The binder covers a continuous, largely nonpolar surface on the DNA-binding transcriptional ArsR family regulator from Actinomycetes. That surface runs from the end of one helix through a short loop into the next helix, and takes in part of a nearby strand pair and a second helical edge. ArsR proteins are typically repressors that grip DNA through a winged helix-turn-helix fold. Small alanines and glycines make much of the surface shallow, two phenylalanines give it aromatic character, and two glutamates put negative charge near its rim. The binder is an antibody Fv, with both VH and VL touching the target.

Target sequence: MTHVADLHTVLAALAEPVRLEMTRRLFVTGEAVGCAALYDTVTKATASHHFKILREAGIVERHALGQGAAYTLRFEEVEAAYPGLLAAVLNAAPTR

Starting design, VH then VL: VH: EVQLVESGGVLVKPGGSLKLSCAASGFTFSKYNMSWVRQTPEKRLEWVATISLRVDKTYYTDDVKGRFTVSRDNARNNLFLQMSHLRSEDTGIYYCSRTDPLKQSAFWGRGTTLTVSS VL: DIQMTQSPTSLSVSVGETVTITCRISENSDDLLAWYQQKEGKSPQLLVYASDELEDGVPSRFSGSGSGTQYSLKINSLQSEDFGNYYCQHSHFGLHTFGGGTKVEIK

Predicted starting complex, target first:
Amino acid sequence: MTHVADLHTVLAALAEPVRLEMTRRLFVTGEAVGCAALYDTVTKATASHHFKILREAGIVERHALGQGAAYTLRFEEVEAAYPGLLAAVLNAAPTR
Amino acid sequence: EVQLVESGGVLVKPGGSLKLSCAASGFTFSKYNMSWVRQTPEKRLEWVATISLRVDKTYYTDDVKGRFTVSRDNARNNLFLQMSHLRSEDTGIYYCSRTDPLKQSAFWGRGTTLTVSS
Amino acid sequence: DIQMTQSPTSLSVSVGETVTITCRISENSDDLLAWYQQKEGKSPQLLVYASDELEDGVPSRFSGSGSGTQYSLKINSLQSEDFGNYYCQHSHFGLHTFGGGTKVEIK
């Protein structure tokens, strides 16, 4: 995935509470984060579904780690497409 | 060319305080997490602290929490490590490192030497 | 919280031999693992990131592998410039841990 989706798709991807928290964790750390560290209470299968939505929206990038994966936030790409969007949304999100 | 130059390492008595600095150049400093890593006299590497590109988020190894504070000045491309209540176990070479999202510690400075001794 | 064990602590080898260094972590996770080389009097240099990705400019005789709790760095046909110290680094949500190091020296 090399393109950021249209605005309504990006906003829809961020609107779900689990995906918002996944994205917030990537935003605050500024590093690649392993899948297991990006969710708490949902199943692995449910988390995989959420990661797919974030990937297809162009918000995150998946990096294979043998049998696992880590994610990075595509901050510069989303910022170029929608200046100020990520900071506004993610700074307004509840902190954990 | 990425350059990281640490300074401020000296001989300090136990219980003392010291501030280390790292001057960065050759990249957009504010876009990267920055870290301090130390190397003991026994040649072990120990991660000390990371400050995120968002200056309000810091991470520390457990044994320095409450004693060390990492900070940065994005306007002047400087990374800092304020150290207090120094112990002999803090002796080592302190490296400044740019922490890339996927590559981790891809760039290292030359290090500055801190000795904590009576 | 994460415990990390790097082995062996030292190796005495000849040029042309194949070397394997192992790093084990106490918990199975999808965490990042990197390998570094440090030559005498120099700063560490990145060799491998994301467990098996070779950093630009690193000779192809180096390779990384592994996942979960066990990772390896392999040096095929070791050269004289490969002697030095090697370290793994584990990353978990902004927290980092280095392995204890492996000294690779001339037999």

Residues are numbered sequentially along each chain, not by an antibody scheme. The structures are computed, not measured, and so is every verdict on binding, which reflects how a structure prediction model rated the interface.

In the starting model, VH Lys31 formed a salt bridge with the target's Glu76, and VH Arg54 lay on the target's Phe27 while hydrogen bonding to its backbone. VH Asn33 bonded to the backbone of the target's Thr29 and to Glu31. VH Leu102 sat against the target's His63. On the other chain, VL Leu32 covered the target's Ala32 and Leu65, VL Phe93 rested on Arg25 and Val33, and VL His96 hydrogen bonded to Glu31.

The first mutant combined VH K31I/T50R with VL H96R, and the mutations within the binding region were predicted to disfavor binding. VH Lys31 had paired its charge with the target's Glu76; Ile31 could only pack against Phe75 and Glu76. The other two mutations added contacts: VH Arg50 hydrogen bonded to the backbone of the target's Val28 and Thr29, and VL Arg96 turned a hydrogen bond to Glu31 into a salt bridge. Losing the charge pair at Glu76 may have mattered, but the three changes were not separated. The starting design remained the best design so far.

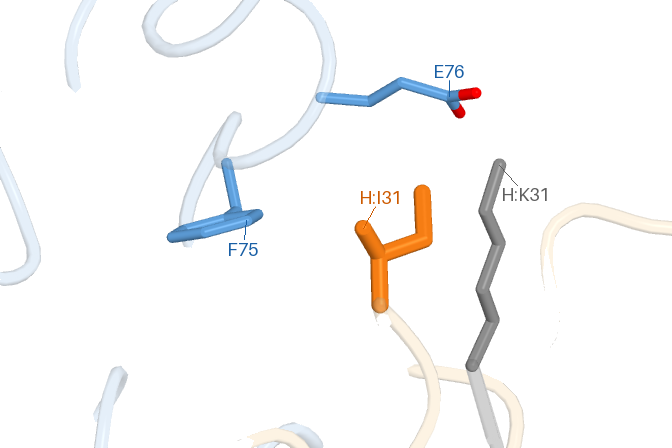
VH K31I beside the target's Phe75 and Glu76, with the old side chain in gray, the new one in orange and the target's residues in blue. Each close-up shows one of several predicted models, with close polar atoms joined by dashes; only those that persist from model to model count as bonds in the text.

With VL F93L in place, the best design so far was predicted to be outperformed as a binder. VL Phe93 had packed on the target's Arg25 and Val33; Leu93 packed on Val33 and Ala37. A smaller, aliphatic side chain probably suits these small nonpolar residues better than a bulky ring. The gain came despite VL Leu32 losing its packing on Leu65. VL F93L was carried forward.

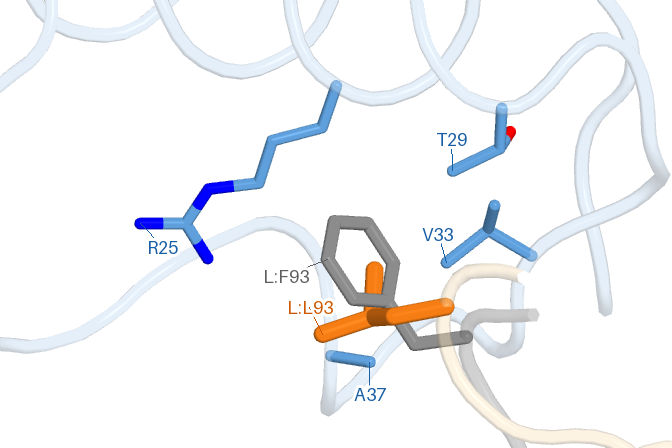
VL F93L near the target's Arg25, Thr29, Val33 and Ala37.

In the VH L102D mutant, recognition of the target was predicted to be far poorer than in the best design so far. Both Leu102 and Asp102 lay against the target's His63, so the contact survived but its character changed. A charged side chain is likely a poor replacement for a greasy one where the contact is mere packing. Elsewhere, VH Asn33 lost its hydrogen bond to Glu31 and VL Leu93 its packing on Val33. Leu102 was kept.

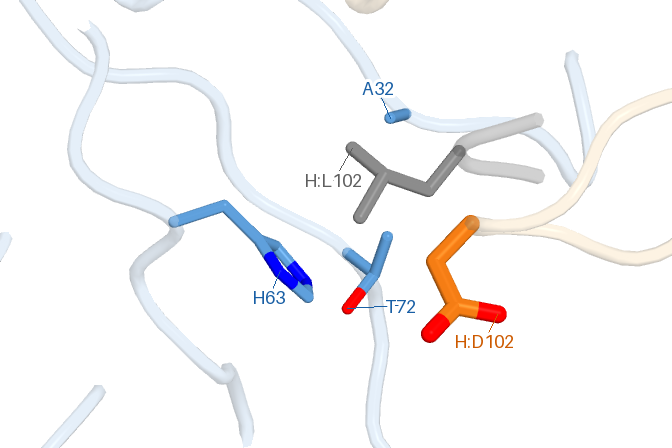
VH L102D near the target's Ala32, His63 and Thr72.

Quick pass on VH L53I/R54Y/V55T: predicted to help binding. Arg54 had packed on the target's Phe27 and Phe75 and hydrogen bonded to the backbone of Phe27. Tyr54 gave up that bond but spread over Phe27, Gly30, Leu73 and Phe75. Residue 55 had no steady contact as Val; as Thr it packed on Phe27 and Val28. Position 53 stayed at the fringe, near Gly30. The aromatic ring of Tyr54 plausibly suited the two phenylalanines, though the mutations were not tested singly. All three joined the best design so far.

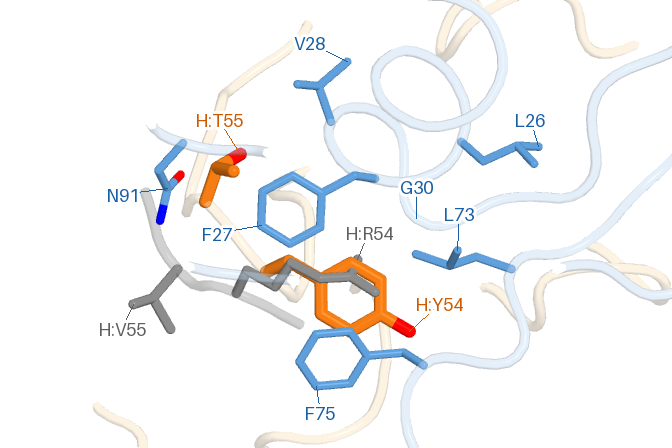
VH R54Y and V55T near the target's Leu26, Phe27, Val28, Gly30, Leu73, Phe75 and Asn91.

The next mutant carried VH K57E/T99Q and VL D31G, mutations within the binding region that were predicted to favor binding. None made a strong contact before or after. VH residue 57 stayed near the target's Val28, VL residue 31 stayed near Leu65, and VH Gln99 lost a faint touch on Glu31. Meanwhile VL Asp30 gained a backbone-to-backbone hydrogen bond with Ala69 and VL His92 began packing on Ala37, while VH Pro101 lost its contacts with Glu31 and Ala32. These mixed shifts do not clearly explain the gain. All three mutations were carried forward.

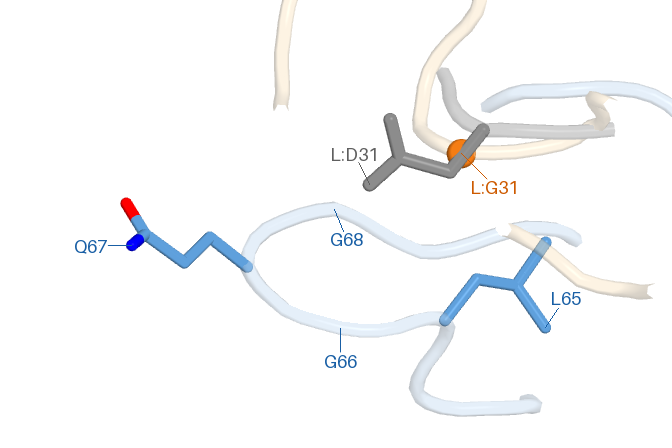
VL D31G near the target's Leu65, Gly66, Gln67 and Gly68.

With VH Y59D and VL D30N/G94L introduced, the best design so far was predicted to remain much the better binder. VH Tyr59 had packed on the target's Thr29 and hydrogen bonded to the backbone of Val28; Asp59 made no steady contact. VL Asp30 had bonded through its side chain to the backbone of Cys35 and Ala36, and Asn30 kept only packing on Ala36. VL Leu94 packed on Thr29 but lost the hydrogen bond that Gly94's backbone had made to Glu31. The lost polar contacts offer a likely reason, shared among three positions. None of the mutations was kept.

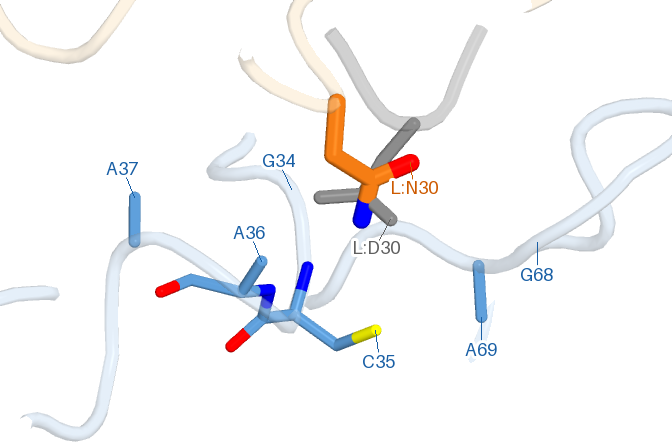
VL D30N near the target's Gly34, Cys35, Ala36, Ala37, Gly68 and Ala69.

In the mutant with VH N33S/I53S and VL D30I, recognition of the target was predicted to be far poorer than in the best design so far. VH Ser33 still hydrogen bonded to the backbone of the target's Thr29 but no longer packed on Gly30, and VH Ser53 stayed at the margin. VL Ile30 packed on Ala36 and Ala37, without any of Asp30's hydrogen bonds. A nonpolar side chain cannot replace those bonds, a probable part of the loss, though not one isolated here. The best design so far was unchanged.

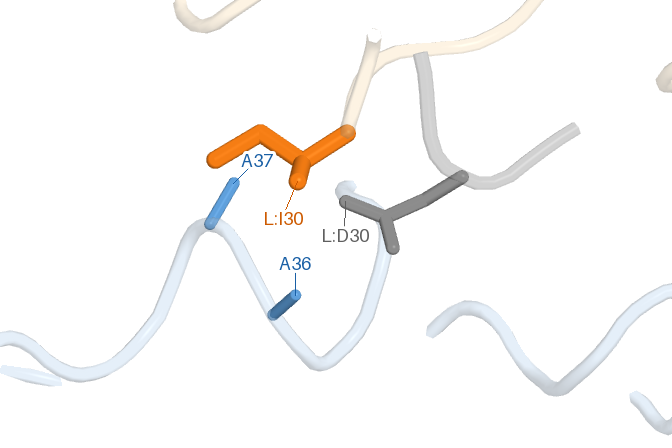
VL D30I near the target's Ala36 and Ala37, with the old binder laid onto the new pose.

Quick pass on VH Y54F with VL D30L/L93A: predicted to hurt binding badly. VH Phe54 covered the same target residues as Tyr54: Phe27, Gly30, Leu73 and Phe75. The VL changes cost more contacts. Leu30 packed on Ala36 and Ala37 but lost Asp30's hydrogen bonds, and Ala93 gave up Leu93's packing on Arg25 and Ala37. The shorter Ala side chain and the loss of a polar one at position 30 may both have contributed. All three mutations were dropped.

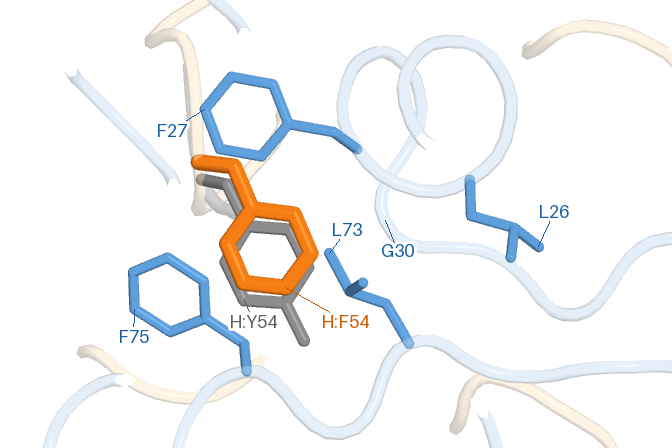
VH Y54F near the target's Leu26, Phe27, Gly30, Leu73 and Phe75.

VH P101S, within the binding region, was predicted to have a neutral influence on binding. Both Pro101 and Ser101 only grazed the target's Ala32 and Thr72, so little contact was at stake. VL Leu32 lost its packing on Ala70, with no evident penalty. Pro101 stayed in the best design so far.

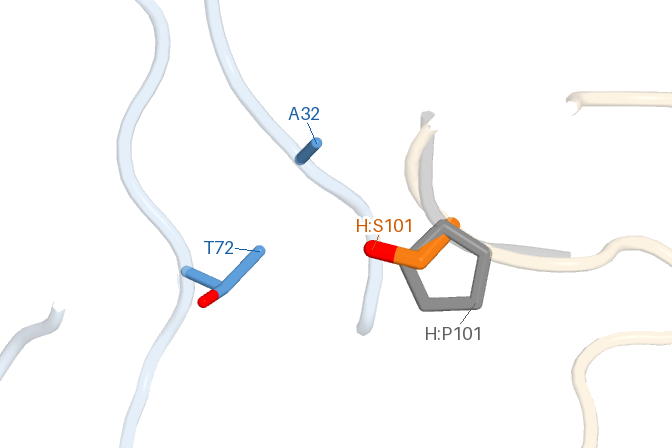
VH P101S near the target's Ala32 and Thr72.

With VH T55E and VL N28Y/H92F in place, the best design so far was predicted to remain by far the better binder. VH Thr55 had packed on the target's Phe27; Glu55 held no steady contact, and a charge is probably unwelcome beside that ring. The VL mutations added surface instead, with Tyr28 packing on Ala36 and Tyr39, and Phe92 on Ala36 and Ala37. VH Tyr54 also lost its packing on Leu73. More aromatic contact did not rescue the mutant, and none of it was kept.

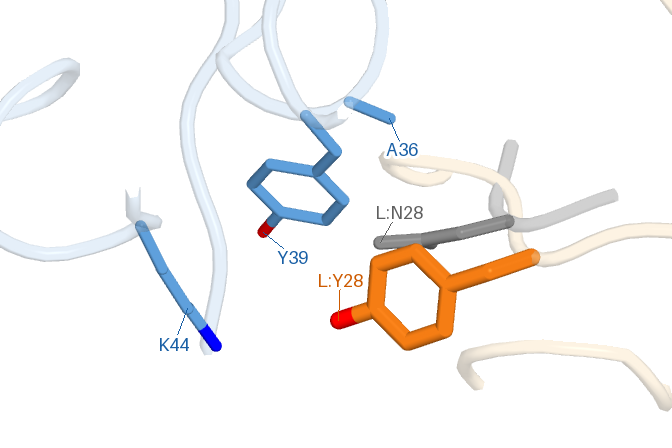
VL N28Y near the target's Ala36, Tyr39 and Lys44.

In the mutant joining VH I53A/T55V to VL H92Y, recognition of the target was predicted to be poorer than in the best design so far. VH Ala53 lost Ile53's light touch on the target's Gly30. VH Val55 packed on Phe27 and Val28, and VL Tyr92 stayed on Ala37 as His92 had. Further off, VH Ser52 lost its packing on Thr29 and VL Asp30 its backbone bond with Ala69. The direct changes were small and do not single out a cause. The mutations were not carried forward.

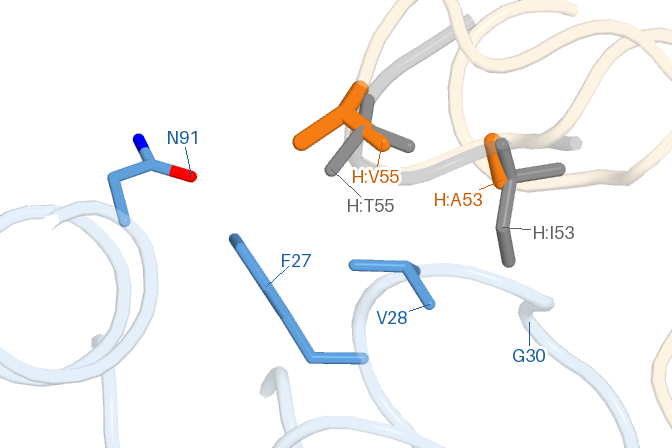
VH T55V and I53A near the target's Phe27, Val28, Gly30 and Asn91.

Quick pass on VL H92Y alone: predicted to be binding-neutral. His92 and Tyr92 both packed on the target's Ala37, and either ring seems able to cover so small a residue. This makes H92Y an unlikely sole cause of the preceding mutant's loss. His92 was retained.

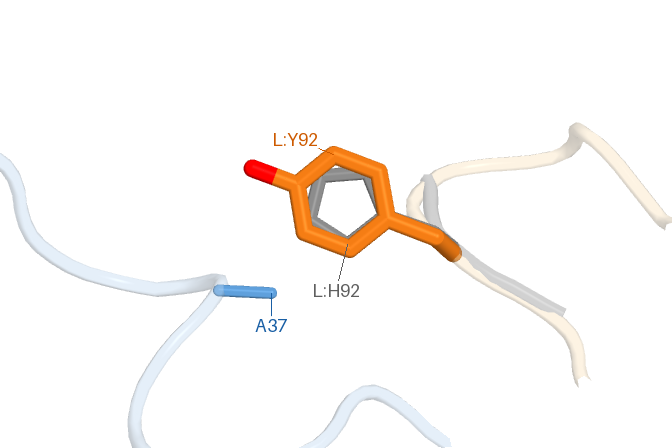
VL H92Y near the target's Ala37.

VH Y54W, within the binding region, was predicted to have a neutral influence on binding. Trp54 packed on the same four target residues as Tyr54: Phe27, Gly30, Leu73 and Phe75. VH Thr55 also gained a hydrogen bond to the backbone of Val28. One large aromatic side chain apparently served about as well as the other, and Tyr54 stayed.

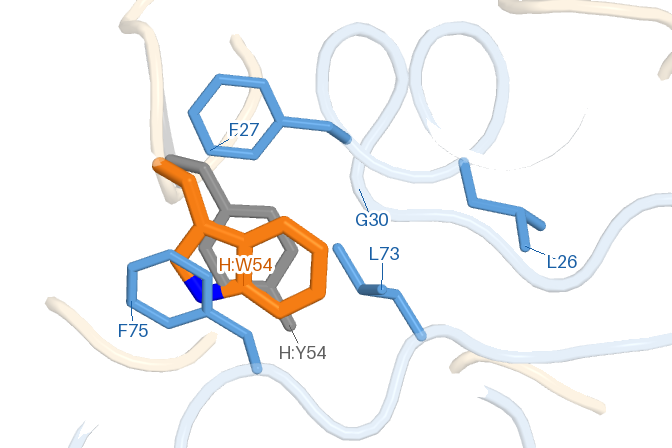
VH Y54W near the target's Leu26, Phe27, Gly30, Leu73 and Phe75.

With VH N33L and VL D30W/L32I, the best design so far was predicted to remain far superior as a binder. VH Leu33 packed on the target's Gly30 and Glu31 but lost Asn33's hydrogen bond to the backbone of Thr29. VL Trp30 packed on Gly34 and Ala36 without Asp30's hydrogen bonds, and VL Ile32 no longer reached Leu65. Two polar side chains had given way to nonpolar ones that could not make the same bonds, a likely but unseparated cause. The design was left as it was.

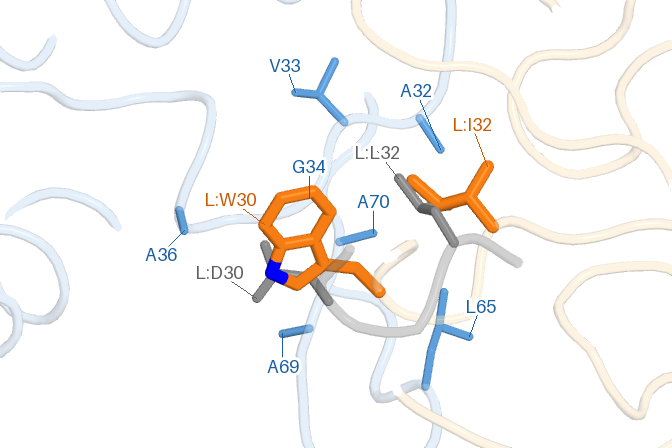
VL D30W and L32I near the target's Ala32, Val33, Gly34, Ala36, Leu65, Ala69 and Ala70.

In the mutant with VH S52I and VL L32I/A50P, recognition of the target was predicted to be poorer than in the best design so far. VH Ile52 packed on the target's Val28 and Thr29 but lost Ser52's hydrogen bond to the backbone of Val28. VL Ile32 kept Val33 and Ala70 while losing Ala32 and Leu65, and VL Pro50 still packed on Leu65. The missing hydrogen bond and thinner packing may each have counted. No mutation was adopted.

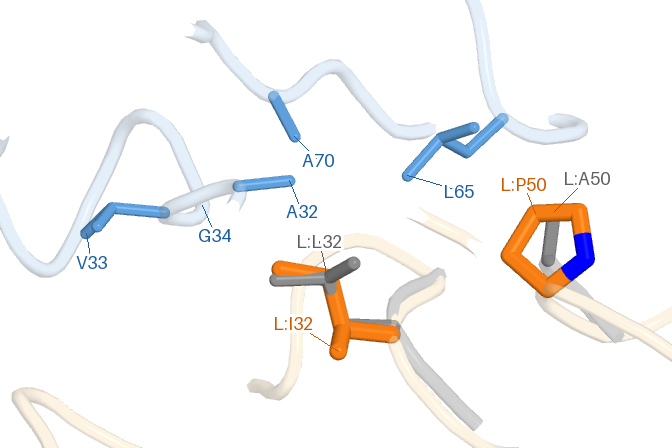
VL L32I and A50P near the target's Ala32, Val33, Gly34, Leu65 and Ala70.

Quick pass on VH P101V with VL S51A/S91G: predicted to be binding-neutral. VH Val101 packed more firmly on the target's Ala32 and Thr72 than Pro101 did. VL Ala51 and Gly91 gave up only faint touches, on Leu65 and Gly66 and on Glu31 respectively. Small gains and losses at the edge may simply have balanced. The original residues stayed.

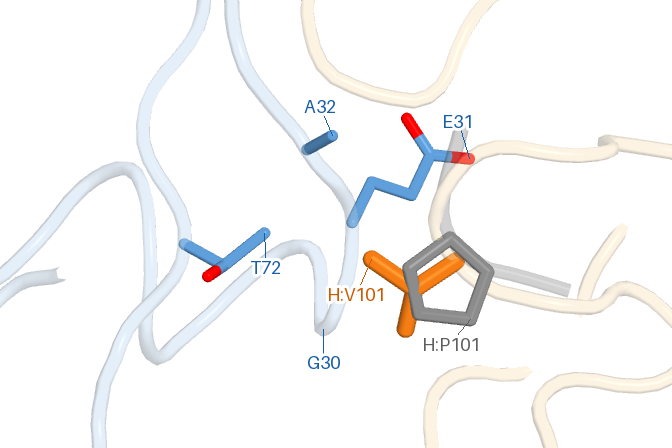
VH P101V near the target's Gly30, Glu31, Ala32 and Thr72.

The VL mutations A50N/H92F/G94K, within the binding region, were predicted to disfavor binding. Asn50 still packed on the target's Leu65, and Phe92 packed on Ala36 as well as Ala37. Lys94 packed on Thr29, but the backbone hydrogen bond from Gly94 to Glu31 was gone, and neighboring Leu93 lost Ala37. That lost bond is a plausible contributor, though three mutations changed together. The best design so far held.

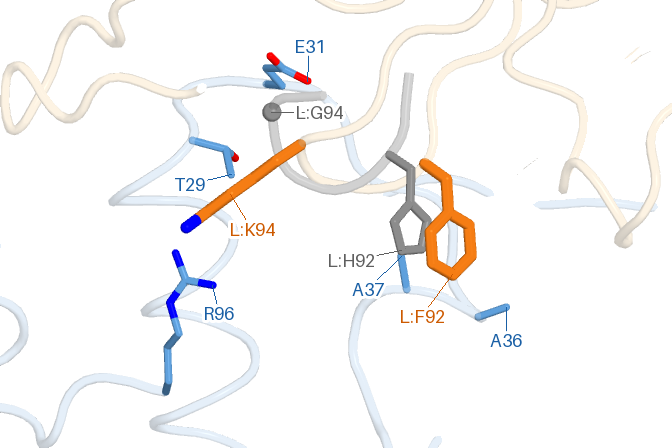
VL G94K and H92F near the target's Thr29, Glu31, Ala36, Ala37 and Arg96.

With VH Y54L/T55S and VL G94S, the best design so far was predicted to remain the better binder. VH Leu54 kept the target's Phe27, Gly30 and Phe75 but lost Leu73. VH Ser55 stayed on Phe27 and gained a hydrogen bond to the backbone of Val28. VL Ser94 bonded to the backbone of Thr29, in place of Gly94's backbone bond to Glu31. Replacing an aromatic ring with a smaller aliphatic group may have weakened the hold on the phenylalanines, but the mutant cannot settle that. Its mutations were not kept.

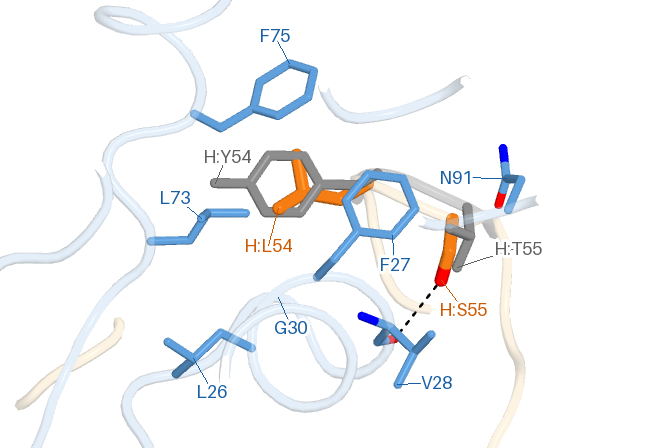
VH Y54L and T55S near the target's Leu26, Phe27, Val28, Gly30, Leu73, Phe75 and Asn91.

The overall best was therefore the design carrying VH L53I/R54Y/V55T/K57E/T99Q and VL D31G/F93L, predicted to bind far better than the starting design.

Final design, VH then VL: VH: EVQLVESGGVLVKPGGSLKLSCAASGFTFSKYNMSWVRQTPEKRLEWVATISIYTDETYYTDDVKGRFTVSRDNARNNLFLQMSHLRSEDTGIYYCSRQDPLKQSAFWGRGTTLTVSS VL: DIQMTQSPTSLSVSVGETVTITCRISENSDGLLAWYQQKEGKSPQLLVYASDELEDGVPSRFSGSGSGTQYSLKINSLQSEDFGNYYCQHSHLGLHTFGGGTKVEIK

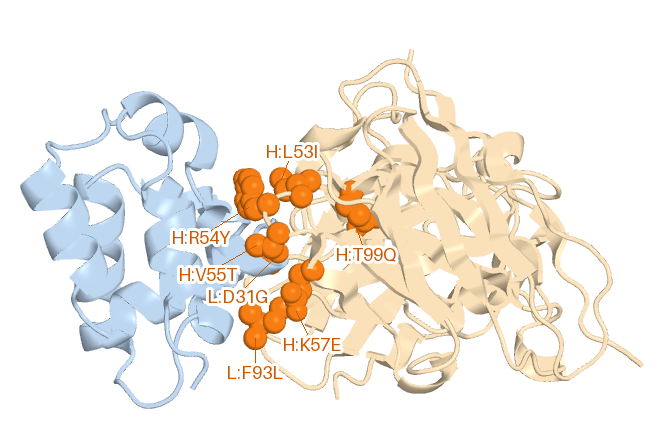
The whole final complex, with the target in pale blue, the binder in pale orange and the side chains that differ from the start as orange spheres.

What the predictions favor is a binder that lays nonpolar and aromatic groups over the target's shallow center and keeps precise polar contacts around it. At VH 54, facing Phe27, Leu73 and Phe75, they favor a large aromatic: Tyr and Trp scored alike, while Phe and Leu appeared only in losing combinations. VH 102, against His63, wants a nonpolar residue such as Leu, and Asp there was costly on its own. VL 93 favors Leu over Phe; Ala was tried only within a losing group.

The polar positions call for more caution, because their evidence comes from combined mutations. VL Asp30 looks most worth protecting: Asn, Ile, Leu and Trp each lost its side-chain bonds to the backbone of Cys35 and Ala36, always in mutants predicted to be far worse. VH Asn33, Ser52 and Tyr59 all bond to the target's backbone around Val28 and Thr29, and no mutant that replaced one was favored. VH Lys31 offers a positive charge to Glu76. VL Gly94 and His96 serve Glu31, and bulkier residues at 94 brought no predicted gain.

There is freedom at VH 101, where Pro, Ser and Val were predicted to be equivalent, and at VL 92, where His and Tyr were. The things to avoid are a charge placed against the nonpolar center, and extra greasy contact bought by giving up a hydrogen bond to the target's backbone.